# Side-chain changes in a minibinder against an IrrE N-terminal-like domain

The site on this IrrE N-terminal-like domain-containing protein from Streptosporangium poses a mixed chemical problem. An exposed strand offers backbone groups for hydrogen bonding, while the helices beside it present a largely nonpolar surface bordered by charges. A 74-residue minibinder has to accommodate both. All structures here are modelled, and the effects on binding are estimates that no experiment has tested.

Target sequence: MRLPVQDGGWDRSPGVYDPVARRIGVGTVPSPSVSVCGHELGHACDHMDGFPSRAQLWAGLHRQCADHLASPYREDAGELFAECFACVLTRRVTRLIRLLGDEARAEGVYHWLSGRYGIG

Starting binder: MAKIKGITKPKKDGYIIYTARVKYDDDEFILEFKVYEDDSDDEIIKLIEKVAKVAKKILKRLVKKKKKKKKKKQ

The two are predicted to dock like this:
């Protein structure tokens, strides 16, 4: 298999998801994510599932969290989706609560992602 | 099961790229891990295997979802 080296992105970020190639790259740059691999897999699942991160349910959740969220999660609902996915995949419930700013909200997101993708 | 394929880069680059293909039905998902030479191969392979298992489960669910939609459309 050939190794796709993306134009600068792989070397300048902790990871990447390429939707054209359906390819996850996990790089060497340190990341605050609970799991770079889990985060990028979250992007892949979002893409292949028709972008639930852009649907009304997730958009509403994203708006509810807006005042609490830091960059890049505040500006990008897909980034929030990917990091929530990573938290659930790795069973990092405390980190999910911290990310979303509310225990009940975190519980709802955990159950939704767990049921939808069989993770957690 | 995903197949794991590693490629060694020249020493001055200081990293290795591990590649795994996750296949189900006609769909494929590619996992690539760029790691420094001093990381344990065993731990990286374990990580790749865990991710590949999860990715395959998700791919299987999504392929089945697509097949249901095609049947309803017909």
């Amino acid at each position: 298999m050939r190794l796709p080296v993306q134009d600068g992105g792989w070397d300048r970020s902790p990871g990447v998801y390429d939707p054209v190639a359906r390819r996850i790259g996990v790089g060497t740059v340190p990341s605050p994510s609970v799991s770079v691999c889990g985060h990028e897999l979250g992007h892949a699942c979002d893409h292949m599932d028709g972008f639930p991160s852009r649907a009304q349910l997730w958009a509403g959740l994203h708006r509810q969290c807006a005042d609490h969220l830091a960059s890049p999660y505040r500006e990008d609902a897909g980034e929030l989706f990917a990091e929530c996915f990573a938290c659930v995949l790795t069973r990092r419930v405390t980190r999910l609560i911290r990310l979303l700013g509310d225990e009940a909200r975190a519980e709802g997101v955990y159950h939704w992602l767990s049921g939808r993708y069989g993770i957690g | 099961m995903a197949k794991i394929k590693g490629i060694t880069k020249p020493k001055k680059d200081g990293y290795i790229i591990y590649t795994a293909r996750v296949k189900y039905d006609d769909d494929e998902f590619i996992l690539e891990f760029k790691v420094y030479e001093d990381d344990s191969d065993d731990e990286i392979i374990k990580l790749i295997e865990k991710v590949a298992k999860v990715a395959k489960k998700i791919l299987k669910r999504l392929v089945k979802k697509k097949k249901k939609k095609k049947k309803k459309k017909q």

At the outset, the binder's second strand pairs with the backbone of target R22, I24 and V26. Its first helix lies across target C37, C45, M48, F85, L89 and Y117. Each step makes one mutation in the running best and is judged against that design.

## Step 1: R21M

R21M, in the binder's first strand, is predicted to be neutral. Neither arginine nor methionine keeps a lasting contact with the target, so removing the charge probably costs the interface little. The starting design remains the running best.

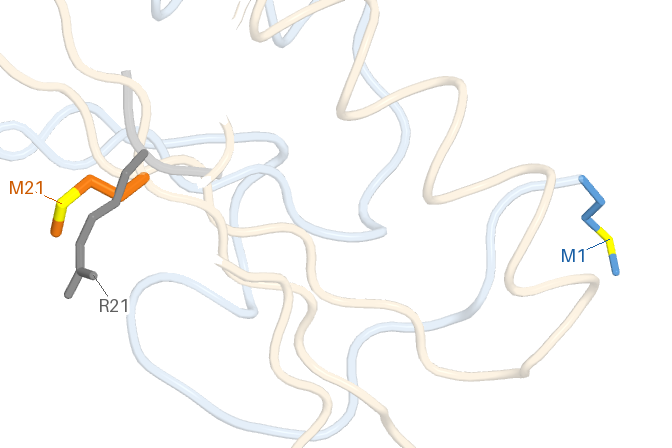
R21M and target M1, with the old side chain in gray, the new one in orange and the target in blue. Only one of the repeated predictions is pictured each time, with dashes for its possible hydrogen bonds; the text follows the consensus of the predictions, so the two can differ.

## Step 2: I30Y

In the second strand, I30Y leaves the prediction essentially unchanged and is not kept. Both residues rest against target R23 and form backbone hydrogen bonds with target R22 and I24. Those bonds need no particular side chain, which may explain the tolerance.

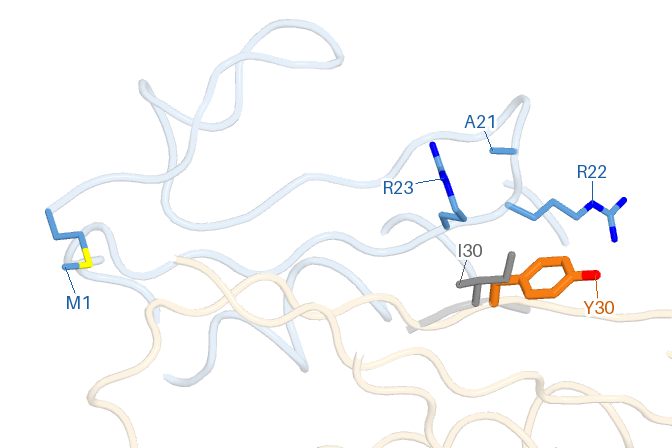
I30Y beside target M1, A21, R22 and R23.

## Step 3: F29L

F29L, also in the second strand, gives a better predicted binder and becomes the running best. Phenylalanine contacts target A44 and M48, whereas leucine keeps A44 and trades M48 for target R22 and I24. The smaller, branched side chain may fit better where the target's strand meets its helix.

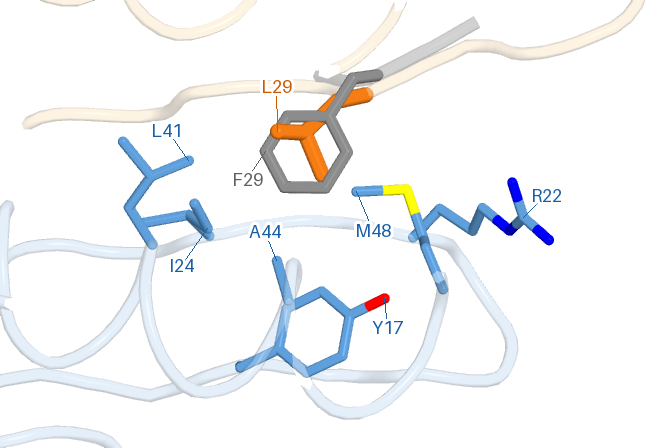
F29L among target Y17, R22, I24, L41, A44 and M48.

## Step 4: Y15Q

The loop mutation Y15Q has a negligible predicted effect and is dropped. Glutamine forms a hydrogen bond to target T28 where tyrosine has no stable partner. Such a bond competes with water and may bring little net gain.

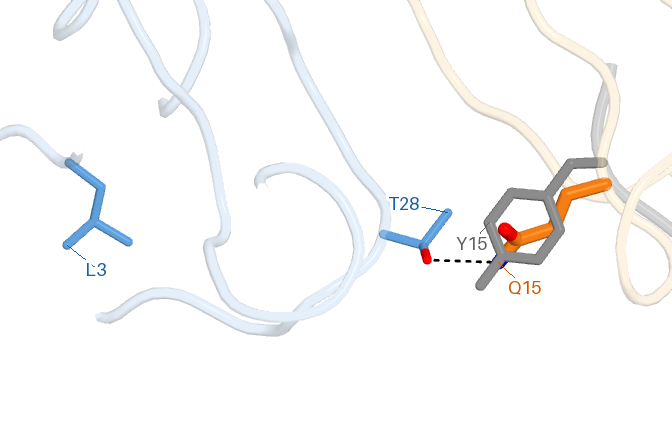
Y15Q with target L3 and T28.

## Step 5: L29Q

With L29Q in the second strand, the modelled interface deteriorates sharply, so leucine stays. Leucine sits against target R22, I24 and A44, but the glutamine variant cannot be placed reliably on the target. Its contacts are therefore unknown, although the cost of burying a polar amide in nonpolar surroundings is a plausible cause.

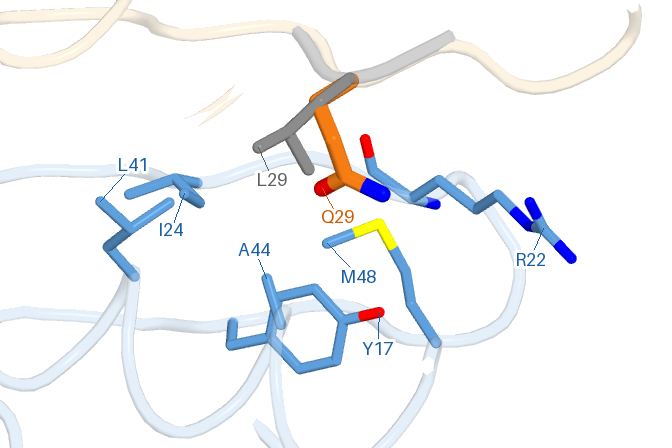
L29Q with target residues including R22, I24 and A44.

## Step 6: L62W

L62W, in the first helix, underperforms in silico and is discarded. Leucine touches target M48, D49 and Y117, while tryptophan keeps only M48 and reaches target R22. Binder L29 also loses target A44, and binder I58 loses target I119, suggesting that the bulky indole disturbs neighbouring packing.

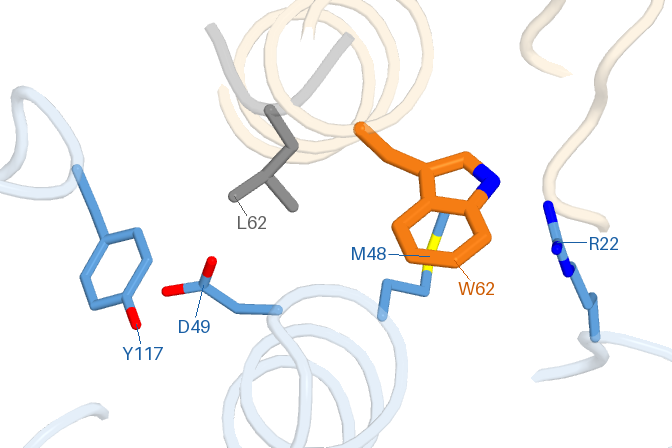
L62W with target R22, M48, D49 and Y117.

## Step 7: L62D

At the same helical position, L62D is predicted to be strongly deleterious, and leucine is retained. Aspartate forms a salt bridge with target R22 and still touches target M48, but gives up target D49 and Y117. The ion pair probably cannot repay the cost of placing a carboxylate beside a methionine and near another acid. Aspartate is also a poor helix former.

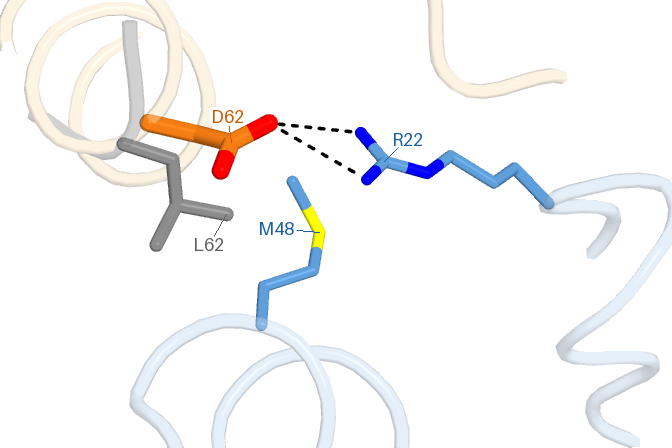
L62D with target R22 and M48, the old binder overlaid on the new pose.

## Step 8: E28D

Shortening a second-strand acid through E28D makes no appreciable difference in silico, and glutamate remains. Both side chains only graze target R22, so their length appears to matter little.

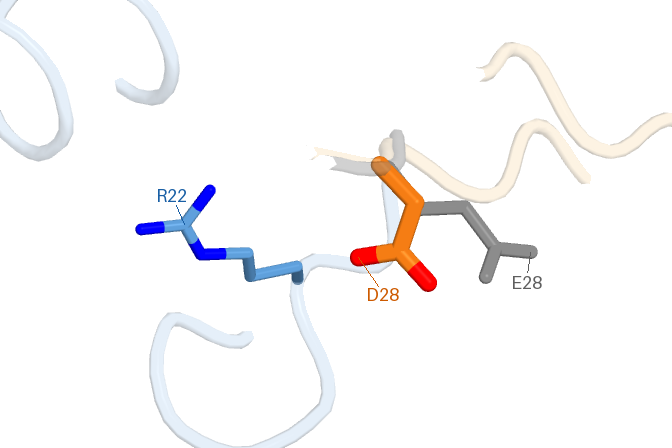
E28D next to target R22.

## Step 9: E32V

The predicted effect of E32V, in the paired strand, is neutral, and the mutation is not adopted. Valine forfeits the salt bridge to target R23 but still lies against that residue and adds contact with target W10. The backbone bonds to target I24 and V26 persist. In this background, the new nonpolar contact may offset the lost charge pair.

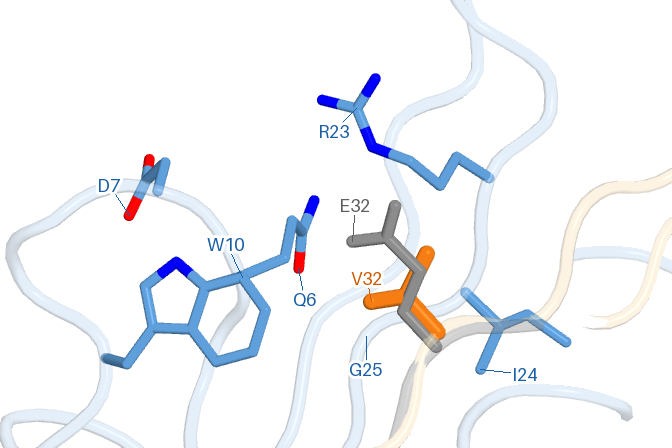
E32V with target residues including W10, R23, I24 and G25.

## Step 10: V51F

V51F, in the first helix, is predicted to be beneficial and joins F29L in the running best. Valine reaches only target C37, whereas phenylalanine spans target C37 and L89. Binder V54 also gains contact with that leucine, although binder I58 loses target I119. The larger ring likely covers nonpolar surface that valine leaves open.

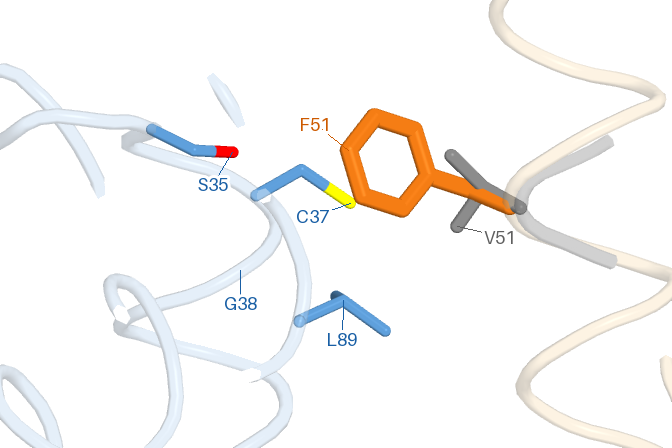
V51F beside target S35, C37, G38 and L89.

## Step 11: A55V

One helical turn along, A55V performs on a par with the running best in silico and is set aside. Valine settles against target L41, which alanine only brushes, but binder F51 and V54 both lose target L89. The added bulk seems to redistribute packing without improving it.

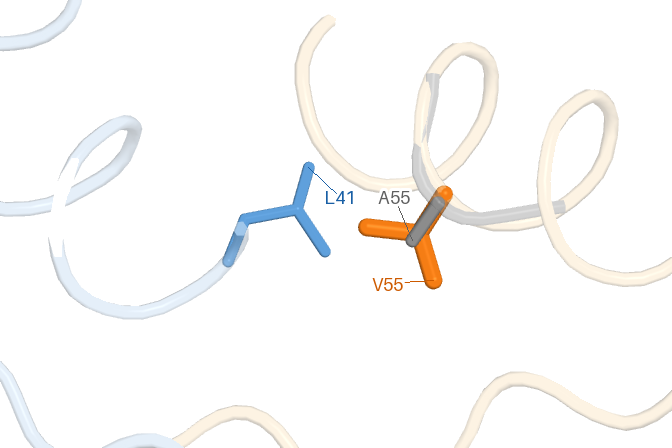
A55V next to target L41.

## Step 12: F33G

F33G, in the second strand, outperforms the running best in silico and is carried forward. Phenylalanine lies against target V26 and C37, while glycine makes only glancing contact with target W10 and V26. Elsewhere, binder L29, L31 and K34 pick up target M48, C37 and T28, respectively, and binder F51 leaves target C37 and L89.

The local contacts do not explain the gain, and glycine usually destabilizes a strand. One possibility is that removing the ring relieves crowding with binder F51, since both rings previously touch target C37.

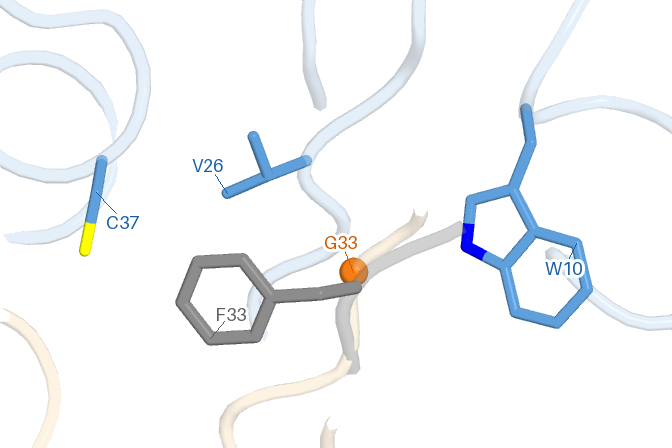
F33G with target W10, V26 and C37.

## Step 13: K57A

The first-helix mutation K57A yields a poorer predicted binder and is not kept. Lysine lies along target Y117 and G118, whereas alanine has no persistent contact. Binder K50 and F51 also lose target L89 and L41, respectively. The lysine probably contributes through its long hydrocarbon stem, as it forms no salt bridge with the target.

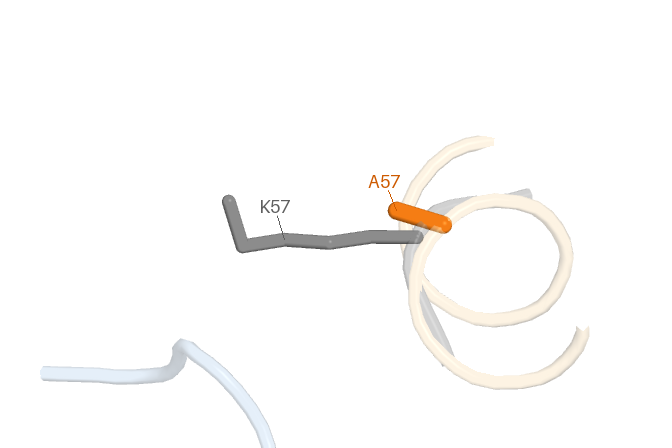
K57A, with the old binder overlaid on the new pose and no target residue near enough to draw.

## Step 14: E32V

Made again in a binder that now carries V51F and F33G, E32V has a negative predicted effect, so glutamate stays. Valine once more adds target W10 while preserving the strand's backbone bonds and its contact with target R23. This time the binder shifts, and its K34, L29 and L31 lose target W10, M48 and C37, respectively.

Glutamate has no salt bridge to target R23 in this background, so the shift is the likelier cause. The contrast with step 9 shows that a mutation's predicted effect can depend on the surrounding sequence.

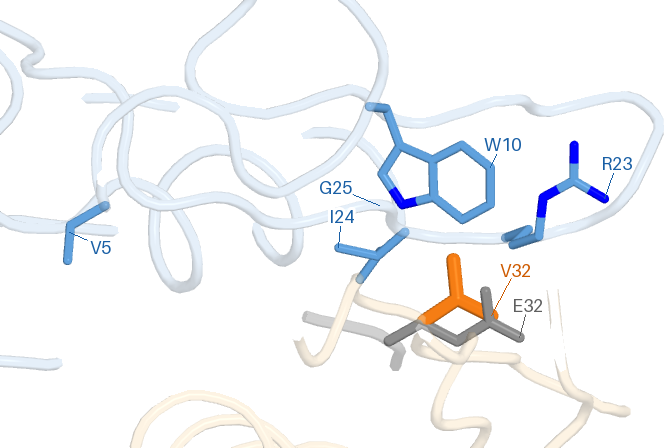
E32V with target V5, W10, R23, I24 and G25.

## Step 15: R61V

The modelled interface deteriorates with R61V in the first helix, and arginine is retained. Arginine forms a salt bridge with target D49 and, despite their like charges, rests against target R116 and hydrogen-bonds to its backbone. Valine offers only contact with target Y117. The binder also moves, breaking the backbone bond between its K34 and target V26, which suggests that the arginine helps hold the whole pose.

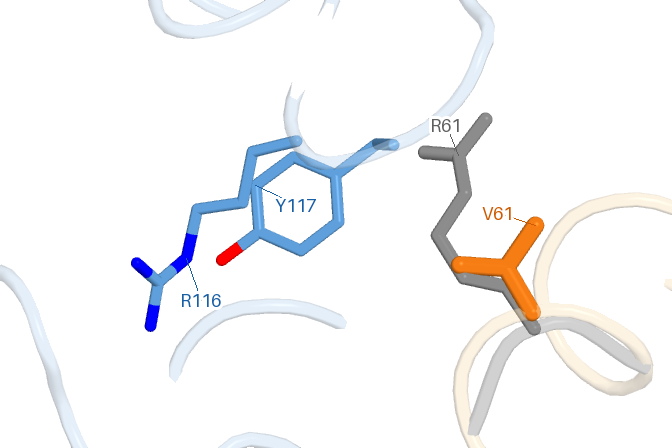
R61V with target R116 and Y117, the old binder superimposed on the new pose.

## Step 16: V54T

V54T, in the same helix, is predicted to be deleterious and is rejected. Valine contacts target L41 and F85, but threonine keeps only L41. The binder is displaced, and its K34 loses the backbone bond to target V26. Because the two side chains are similar in shape, the likely penalty is a hydroxyl on a nonpolar surface.

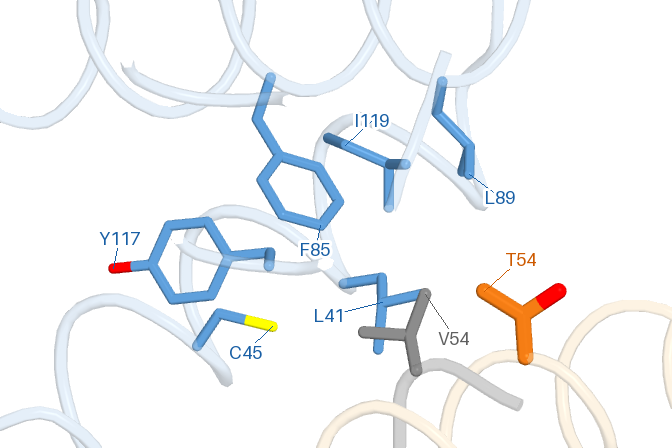
V54T among target L41, C45, F85, L89, Y117 and I119.

## Step 17: Y15F

Removing a hydroxyl from the loop through Y15F is neutral in silico, leaving the running best as it is. Neither ring engages the target consistently, so this position appears peripheral, as the glutamine result also suggests.

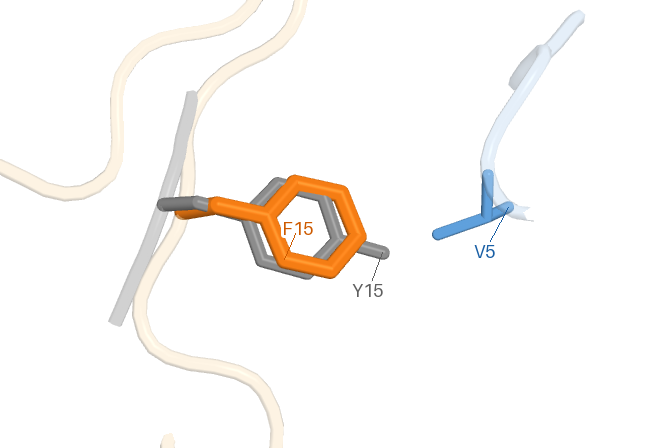
Y15F with target V5.

## Step 18: L59I

L59I, in the first helix, underperforms in silico and is dropped. Both isomers touch target M48, so that contact does not explain the difference. Binder K50, F51 and K57, however, lose target L89, L41 and Y117, respectively. Branching closer to the backbone may alter how the helix sits.

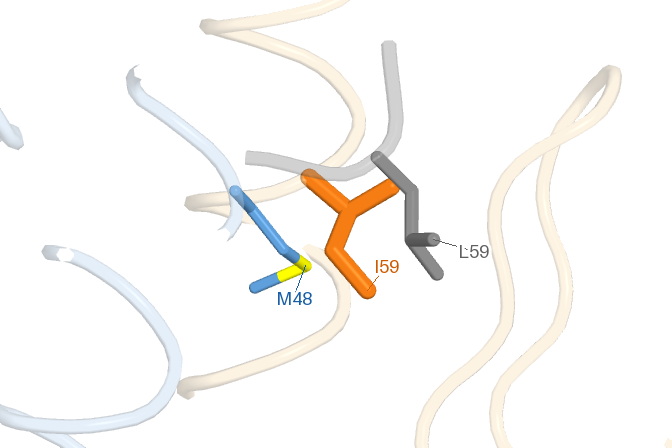
L59I next to target M48.

## Step 19: L59K

L59K produces a far poorer predicted binder, and leucine stays in the helix. Lysine does not maintain leucine's contact with target M48, and binder L29, F51 and V54 lose target M48, I24 and L41, respectively. Together with the isoleucine result, this suggests that the position needs both nonpolar character and leucine's shape.

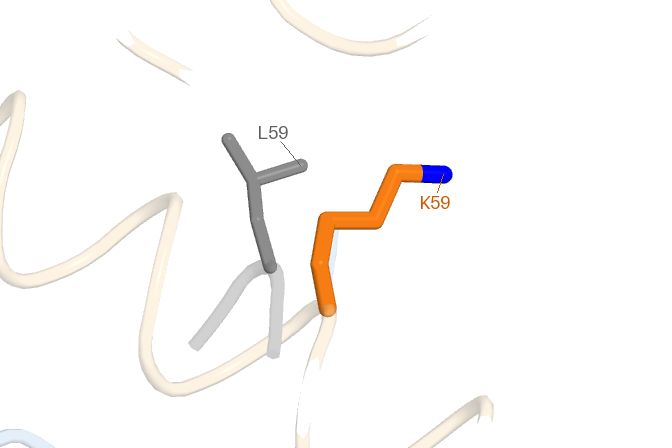
L59K, with the old binder superimposed on the new pose and no target residue within drawing range.

## The design with F29L, F33G and V51F

The overall best design carries F29L, F33G and V51F. It is a far better predicted binder than the starting design, and its interface is modelled with confidence.

Final binder: MAKIKGITKPKKDGYIIYTARVKYDDDELILEGKVYEDDSDDEIIKLIEKFAKVAKKILKRLVKKKKKKKKKKQ

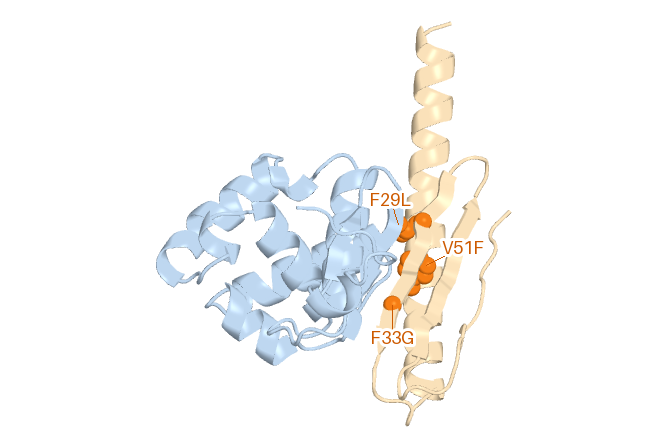
The final complex, with the target in pale blue, the binder in pale orange and the side chains changed from the start as orange spheres.

## What the predictions favor against this target

The predictions favor a binder strand paired with target R22, I24 and V26 through the backbone of binder positions 30, 32 and 34. Position 30 accepts isoleucine or tyrosine, while glutamate is safer than valine at 32. Salt bridges flank this pairing, from binder D27 to target R22 and from binder K34 to target D11.

Beside the strand, the models favor closely fitted nonpolar side chains over target I24, L41, A44, M48 and F85. In the binder these are leucine at 29 and 59, phenylalanine at 51 and valine at 54, supported by the untested L31 and I58. With F51 present, glycine is preferred to phenylalanine at 33. Leucine is also the best residue tried at 62, although it has no stable target contact in the final model. At the rim, long basic side chains are favored, with binder K57 along target Y117 and binder R61 paired with target D49.

The changes to avoid, on these predictions, are polar or charged residues at binder positions 29, 54, 59 and 62, tryptophan at 62, isoleucine at 59, and short side chains at 57 and 61. The mutations tried at binder positions 15, 21, 28 and 55 offer little predicted gain or loss.